Student: The target is a CZB domain-containing protein from Anoxybacillus: MIVGYETVRPEDVASHYQCRLGKWYFDEQTKKQLQGTPAYEKLNAPHERVHIAAKKAAEAYAKGDLKGAEAQLIELEQASIEVIRLIDELIEKVEKERTFETHLA

The starting binder is this nanobody: EVQLLESGGGLVQPGGSLRLSCAASGRIGILLYMAWFRQAPGKERELVSEIDFIGNPKYADSVKGRFTISRDNSKNTLYLQMNSLKPEDTAVYYCNANDALDVTGYDYWGQGTLVTVSS

The predicted pose of the binder on its target:
């Protein structure tokens, strides 16, 4: 569960291009290594959903719209689960490749 | 919330080796980058090495070839193997991590572990 957005100002929520995951995702070396990998290619959309929902939750809290904020926190959680699933898939793929390479050495 | 705890610091002679560890605990999502920073007395904290969640490392020029960063995602643990230590490596070493889902740029920091390289 993601909490604490009651005190986050909307202007303090980064775009998904500007956060650390976004900078990692759009880095040229990352693209060269991972382009064509299904989990990598699928990651951008739910990652953007996380940042949009977070900003909308902060905006709703700022204007006292607690039901609106709660709806955005639900969306944030759903998008976050998808991001985590895809990142775990990427980690598994890369660790499997390293184990195979170590085995051959 | 994530807590980072460093260990492995100590006193070694020039040319010696140390292995630092940093264990992450608490509500751990996915740590995107994990990094080692260091701060010598009277100096600013500087990046030593960082590693992303798929294992691609980067190093400060001053430690390339001597230090090796690694991470174990299954244990949420970061390591720094420090070989060929020099007196100028003397510093407090800090573990740093960033949650992949953080939307505000917040970083987690450990309390640090002291490394002293002296004869």
């Amino acid at each position: 569960m993601i909490v604490g957005y009651e005190t986050v100002r909307p202007e303090d929520v980064a775009s998904h291009y500007q956060c650390r995951l976004g900078k990692w995702y759009f880095d040229e070396q990352t693209k060269k290594q991972l382009q064509g990998t299904p989990a990598y290619e699928k990651l951008n959309a739910p990652h953007e959903r996380v940042h949009i929902a977070a900003k909308k939750a902060a905006e709703a809290y700022a204007k006292g719209d607690l039901k609106g904020a709660e709806a955005q926190l639900i969306e944030l959680e759903q998008a976050s689960i998808e991001v985590i699933r895809l990142i775990d898939e990427l980690i598994e793929k890369v660790e499997k490749e390293r184990t195979f390479e170590t085995h051959l050495a | 919330e994530v807590q980072l705890l460093e260990s492995g610091g100590g006193l070694v002679q020039p040319g010696g080796s140390l292995r630092l560890s940093c264990a992450a605990s608490g509500r751990i999502g996915i740590l995107l980058y994990m990094a080692w920073f260091r701060q010598a007395p009277g100096k600013e904290r500087e990046l030593v090495s960082e590693i992303d969640f798929i294992g691609n490392p980067k190093y400060a020029d001053s430690v390339k070839g001597r230090f090796t960063i690694s991470r174990d995602n299954s244990k949420n643990t970061l390591y720094l193997q420090m070989n060929s230590l020099k007196p100028e490596d003397t510093a407090v070493y800090y573990c740093n991590a960033n949650d992949a889902l953080d939307v505000t740029g917040y970083d987690y920091w450990g309390q640090g572990t002291l490394v002293t390289v002296s004869s």

Tutor: All structures and binding effects here are computed rather than measured, reflecting how a structure prediction model judges the interface.

Student: What does I54V/D102S do to the binder?

Tutor: The model finds this mutant less likely to bind than the starting design, our reference until something beats it. In CDR2, I54 rests against the target's W24, L34 and V94, and the shorter valine loses L34. Position 102 in CDR3 only grazes target C19 and H51 either way. Lost hydrophobic contact is a plausible cause, though the swaps aren't separated.

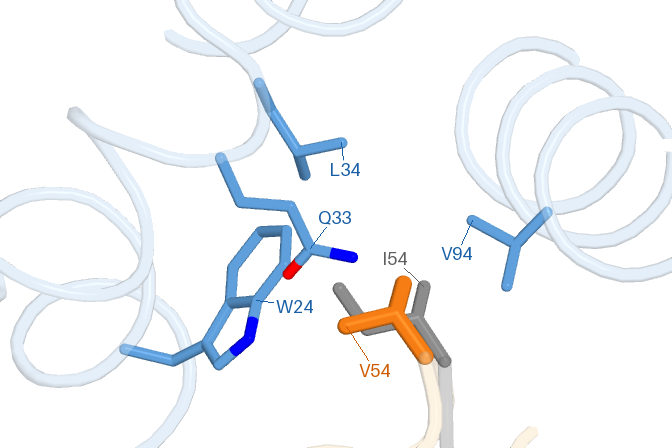
I54V, with the old side chain in gray, the new one in orange, and target W24, Q33, L34 and V94 in blue. The close-ups each come from a single predicted structure, whose polar contacts are dashed; the text goes by what most predictions agree on, which may be fewer bonds.

Student: And I54L on its own?

Tutor: Predicted binding is about unchanged, so the reference stays. Leucine gives up target W24 but keeps L34 and V94 and adds L90 and I91, while the backbone hydrogen bond to target R98 survives. It looks like an even trade between hydrophobic side chains of equal size.

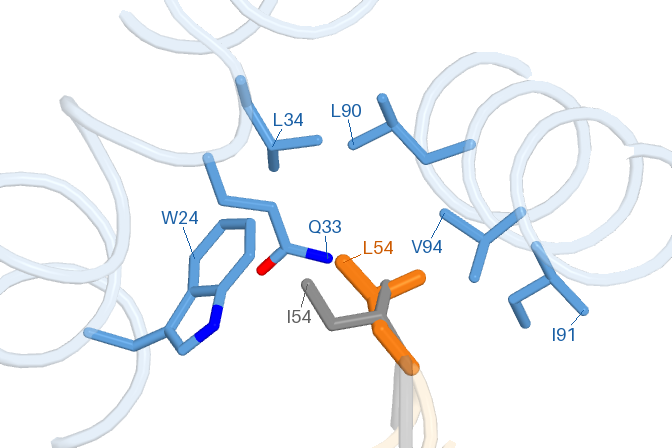
I54L among target W24, L34, L90, I91 and V94.

Student: What about D52S, in the same loop?

Tutor: That one is less likely to bind, by the model. D52 lies against the target's W24 and hydrogen-bonds to it, whereas serine makes no lasting contact. A carboxylate is a good acceptor for tryptophan's ring NH, and serine is probably too short to substitute.

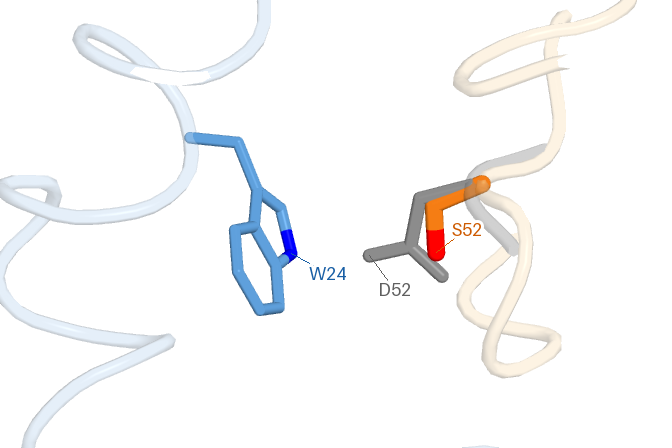
D52S beside target W24.

Student: How does N56L/D107H fare?

Tutor: The model rates binding as less likely. In CDR2, leucine still touches target Q33 but loses asparagine's hydrogen bond to it. In CDR3, histidine replaces the salt bridge to target R20 with simple contact. The binder's Y33 and E50 now engage R20, E50 through a salt bridge, apparently without making up the difference. Either swap could be responsible.

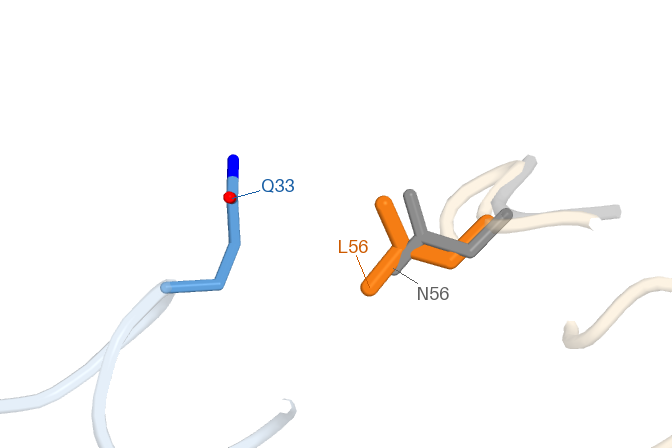
N56L next to target Q33.

Student: What happens with V103Y?

Tutor: By the model, the mutant is less likely to bind. This CDR3 valine nestles among the target's Y5, V13, H51 and A54, with a backbone-to-backbone hydrogen bond to A14. Tyrosine contacts only target V50 and H51, and that bond is gone. I infer that the ring is too bulky for the valine's niche.

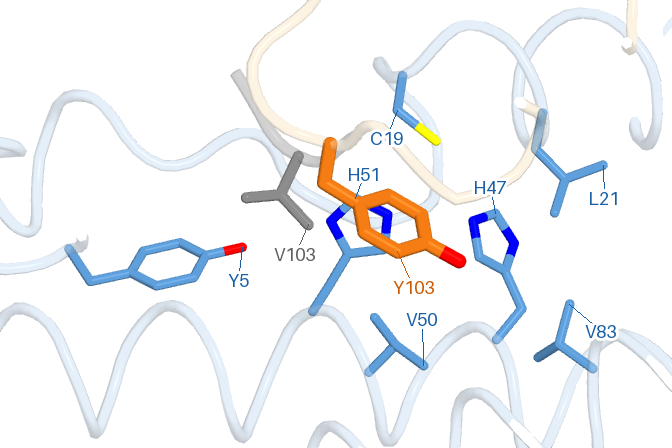
V103Y with target residues including Y5, H47, V50 and H51.

Student: And R27S, in CDR1?

Tutor: It makes no real difference to predicted binding, so arginine stays. R27 merely brushes the target's M1, and serine has no stable partner, which suggests there is little here to lose.

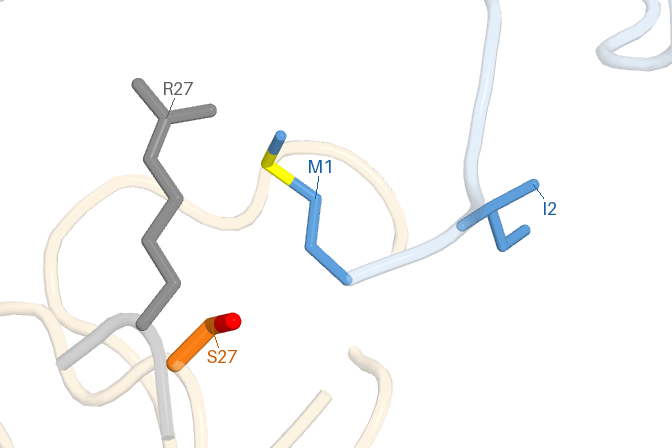
R27S near target M1 and I2.

Student: What does Y33F do?

Tutor: The model finds it about as likely to bind, and it isn't kept. Y33 in CDR1 leans on target W24, and phenylalanine also reaches R20 and L21. Meanwhile, binder L32 loses R20 and W24, and the salt bridge to R20 passes from binder D107 to E50. The gains and losses seem to cancel, and the hydroxyl appears dispensable.

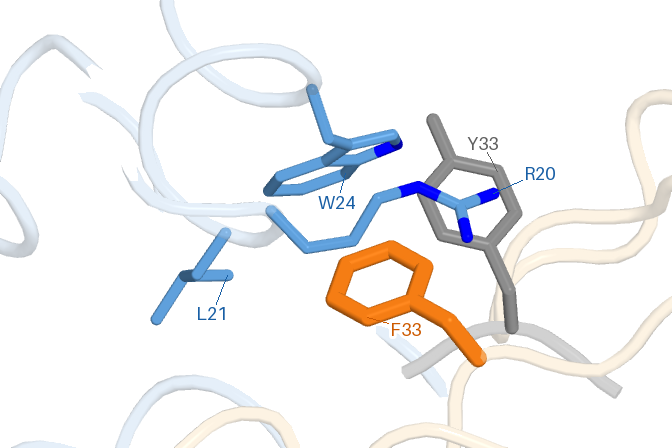
Y33F alongside target R20, L21 and W24.

Student: How about I54P?

Tutor: Binding becomes far less likely, according to the model. Like valine, proline keeps target W24, V94 and the backbone bond to R98, and loses L34. Those contacts alone don't explain why it fares so much worse. Its rigid backbone may strain CDR2.

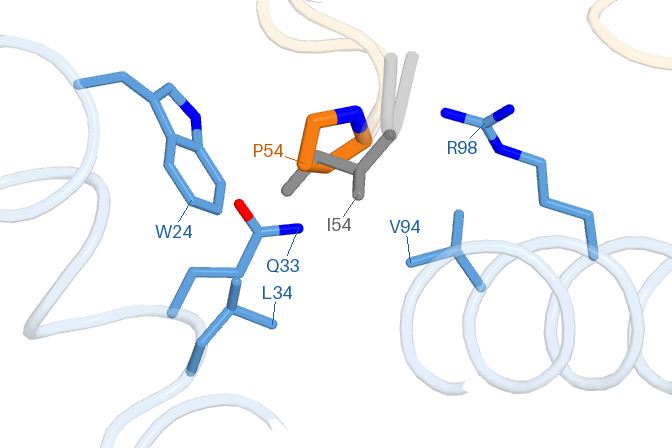
I54P with target W24, Q33, L34, V94 and R98.

Student: What comes of I30A/T104I?

Tutor: This mutant is more likely to bind, by the model, and becomes the reference. In CDR1, alanine keeps target I87 but loses I84. In CDR3, position 104 still skims target V8 and D12, and now V13 too. Binder Y33 also gains contact with target R20. These modest changes don't clearly explain the gain, and neither swap can take the credit alone.

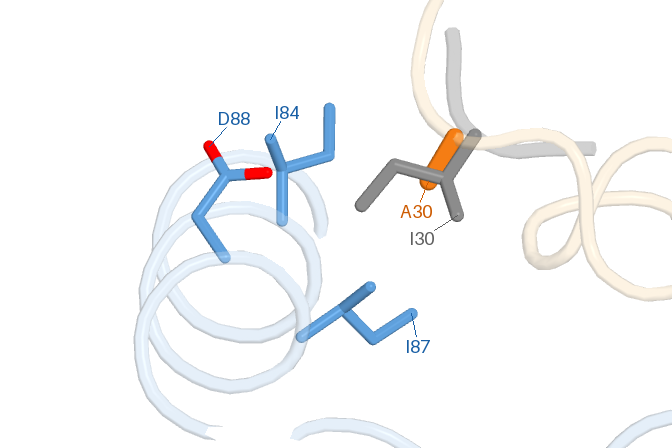
I30A near target I84, I87 and D88.

Student: From there, what does F53P do?

Tutor: It leaves the design less likely to bind in the model. The CDR2 phenylalanine spans target W24, I87, L90 and I91, while proline touches only W24. Nearby, binder A30 loses I87, L32 trades R20 and W24 for I87, and N56 gains a hydrogen bond to target R98. Removing the broad ring probably leaves this hydrophobic surface poorly covered.

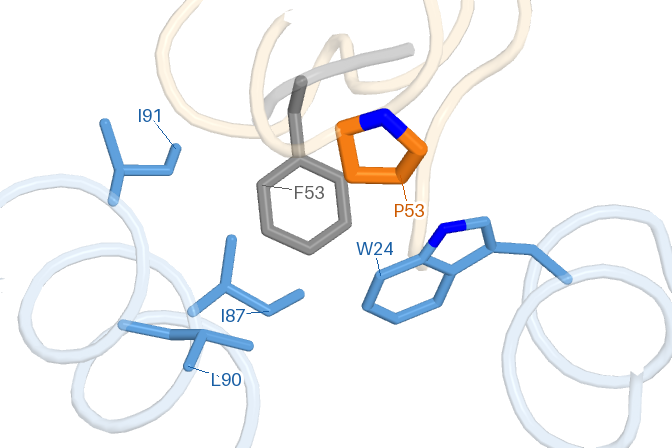
F53P facing target W24, I87, L90 and I91.

Student: And G29F?

Tutor: The model calls it more likely to bind, making it the new reference. Glycine hardly reaches target I84, and phenylalanine has no steady target contact at all. The changes lie elsewhere: binder L31 settles onto target I84 and I87, and F53 gains L21, while A30 loses I87 and L32 loses R20 and L21. Replacing a flexible glycine may reshape CDR1 so that L31 faces the target helix.

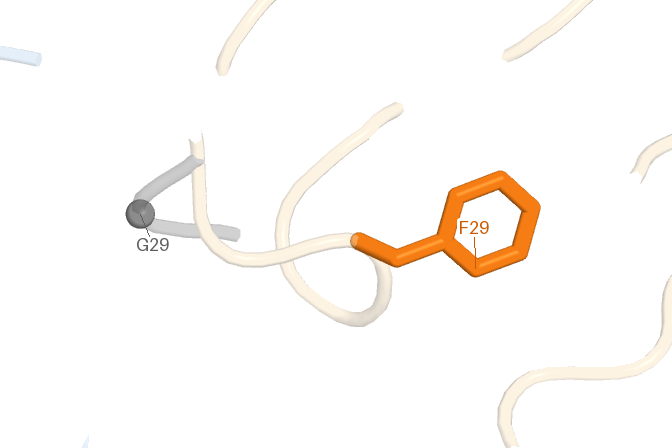
G29F, with the old binder laid onto the new pose and no target residue close enough to draw.

Student: What about I104V?

Tutor: The predicted chance of binding holds about level, so isoleucine remains. In this reference I104 rests on target V8, while valine only brushes V8 and D12. That contact seems to count for little.

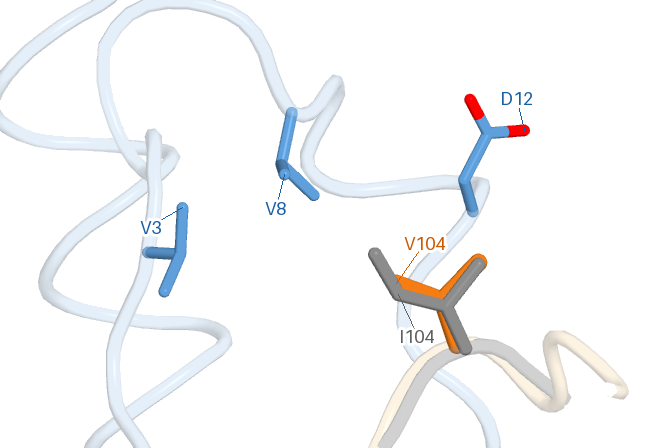
I104V near target V3, V8 and D12.

Student: How does Y33E turn out?

Tutor: It is far less likely to bind, by the model. Tyrosine lies against target R20, and glutamate forms a salt bridge with it instead, as does binder D107. Those contacts look favorable and don't explain the drop. Perhaps ion pairing cannot repay the cost of stripping water from a carboxylate and losing the ring, which phenylalanine preserves.

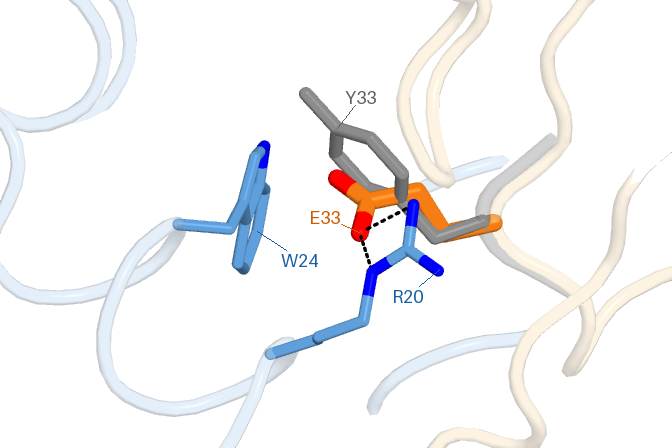
Y33E beside target R20 and W24.

Student: And the pair F53I/N98D?

Tutor: The model puts this mutant down as less likely to bind. At 53, isoleucine keeps target W24 but exchanges L21 for I87. At 98 in CDR3, aspartate touches target R20 as asparagine does, without gaining a salt bridge. A preference for a ring at 53 would fit F53P too, but N98D may share the blame.

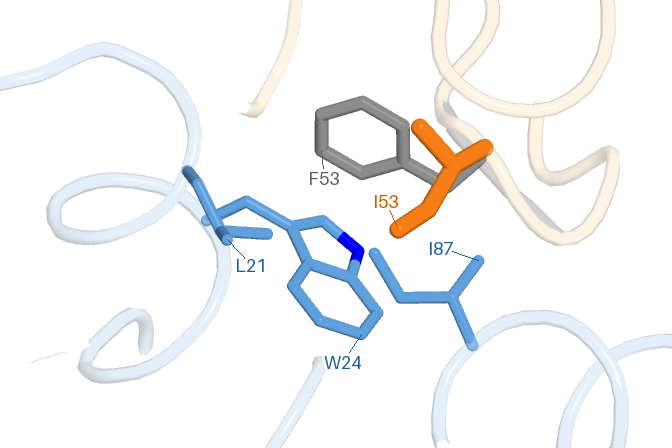
F53I with target L21, W24 and I87.

Student: What is the effect of G26Y/L101H?

Tutor: Binding is much less likely in the prediction. Position 26 in CDR1 has no lasting target contact before or after. L101 in CDR3 sits against S80, V83 and I84 on a target helix, and histidine retains only V83. A polar ring probably suits that mostly hydrophobic patch poorly, though an indirect effect of G26Y can't be excluded.

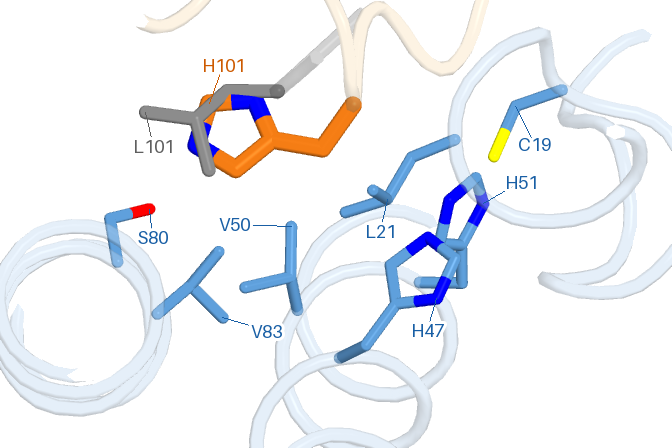
L101H among target residues including H47, H51, S80 and V83.

Student: What about Y33R/I54L?

Tutor: By the model, it is far less likely to bind. Arginine puts a positive charge close to the target's own R20. Leucine keeps the hydrophobic contacts at 54 but loses the backbone bond to target R98. Binder L31 also leaves target I84 and I87, and F53 leaves L21, as A30 and L32 regain older contacts. Since I54L alone is neutral in the starting design, I suspect charge repulsion and the lost ring at 33, though this pair doesn't isolate them.

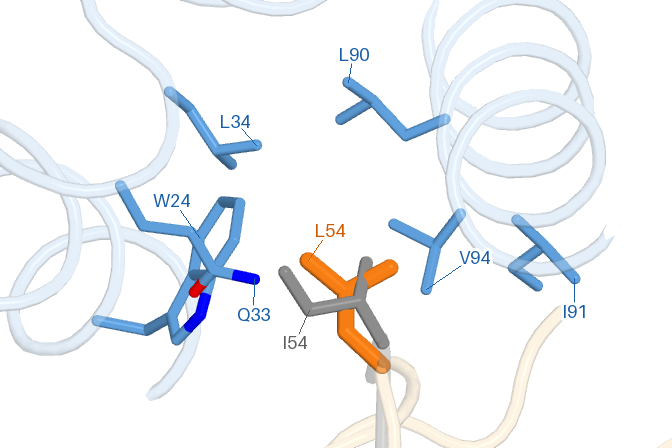
I54L surrounded by target W24, Q33, L34, L90, I91 and V94.

Student: And F53Y?

Tutor: This swap makes binding more likely, by the model, and joins the reference. The ring stays against target L21 and W24, and tyrosine adds a hydrogen bond to the L21 backbone. Binder A100, V103 and I104 lose contact with target L21, Y5 and V8, respectively, but the new bond plausibly outweighs that.

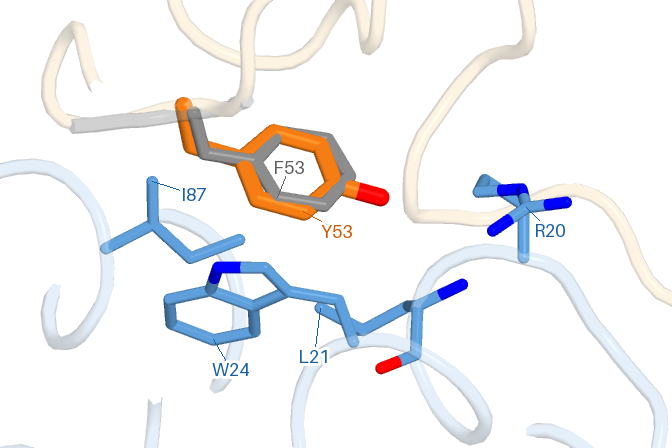
F53Y with target R20, L21, W24 and I87.

Student: Which design is best overall?

Tutor: The one carrying G29F/I30A/F53Y/T104I. The model finds it far more likely to bind than the start and is confident in its interface. Its sequence is: EVQLLESGGGLVQPGGSLRLSCAASGRIFALLYMAWFRQAPGKERELVSEIDYIGNPKYADSVKGRFTISRDNSKNTLYLQMNSLKPEDTAVYYCNANDALDVIGYDYWGQGTLVTVSS

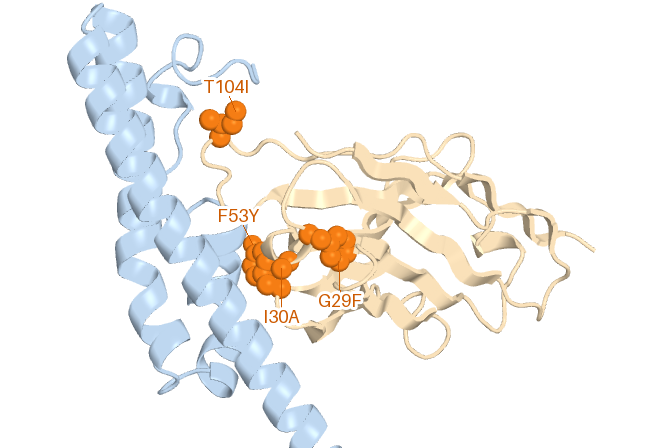
The whole final complex, with the target in pale blue, the binder in pale orange and the side chains changed by G29F/I30A/F53Y/T104I as orange spheres.

Student: So what does this target want from a binder?

Tutor: The predictions favor a CDR2 gathered around target W24. That means aspartate at 52 to hydrogen-bond with it, an aromatic ring at 53, preferably tyrosine to bond with the L21 backbone, and isoleucine or perhaps leucine at 54 to reach target L34 and V94.

In CDR1, they favor an uncharged aromatic at 33 beside target R20 and W24, and phenylalanine at 29, which seems to help L31 cover target I84 and I87. In CDR3, they favor leucine at 101 against target S80, V83 and I84, and a compact valine at 103 that keeps its backbone bond to target A14. The evidence for L101, like that for A30, I104 and N56, comes from paired swaps.

They argue against either charge at 33, proline at 53 or 54, shorter side chains at 52 or 54, and a bulky ring at 103.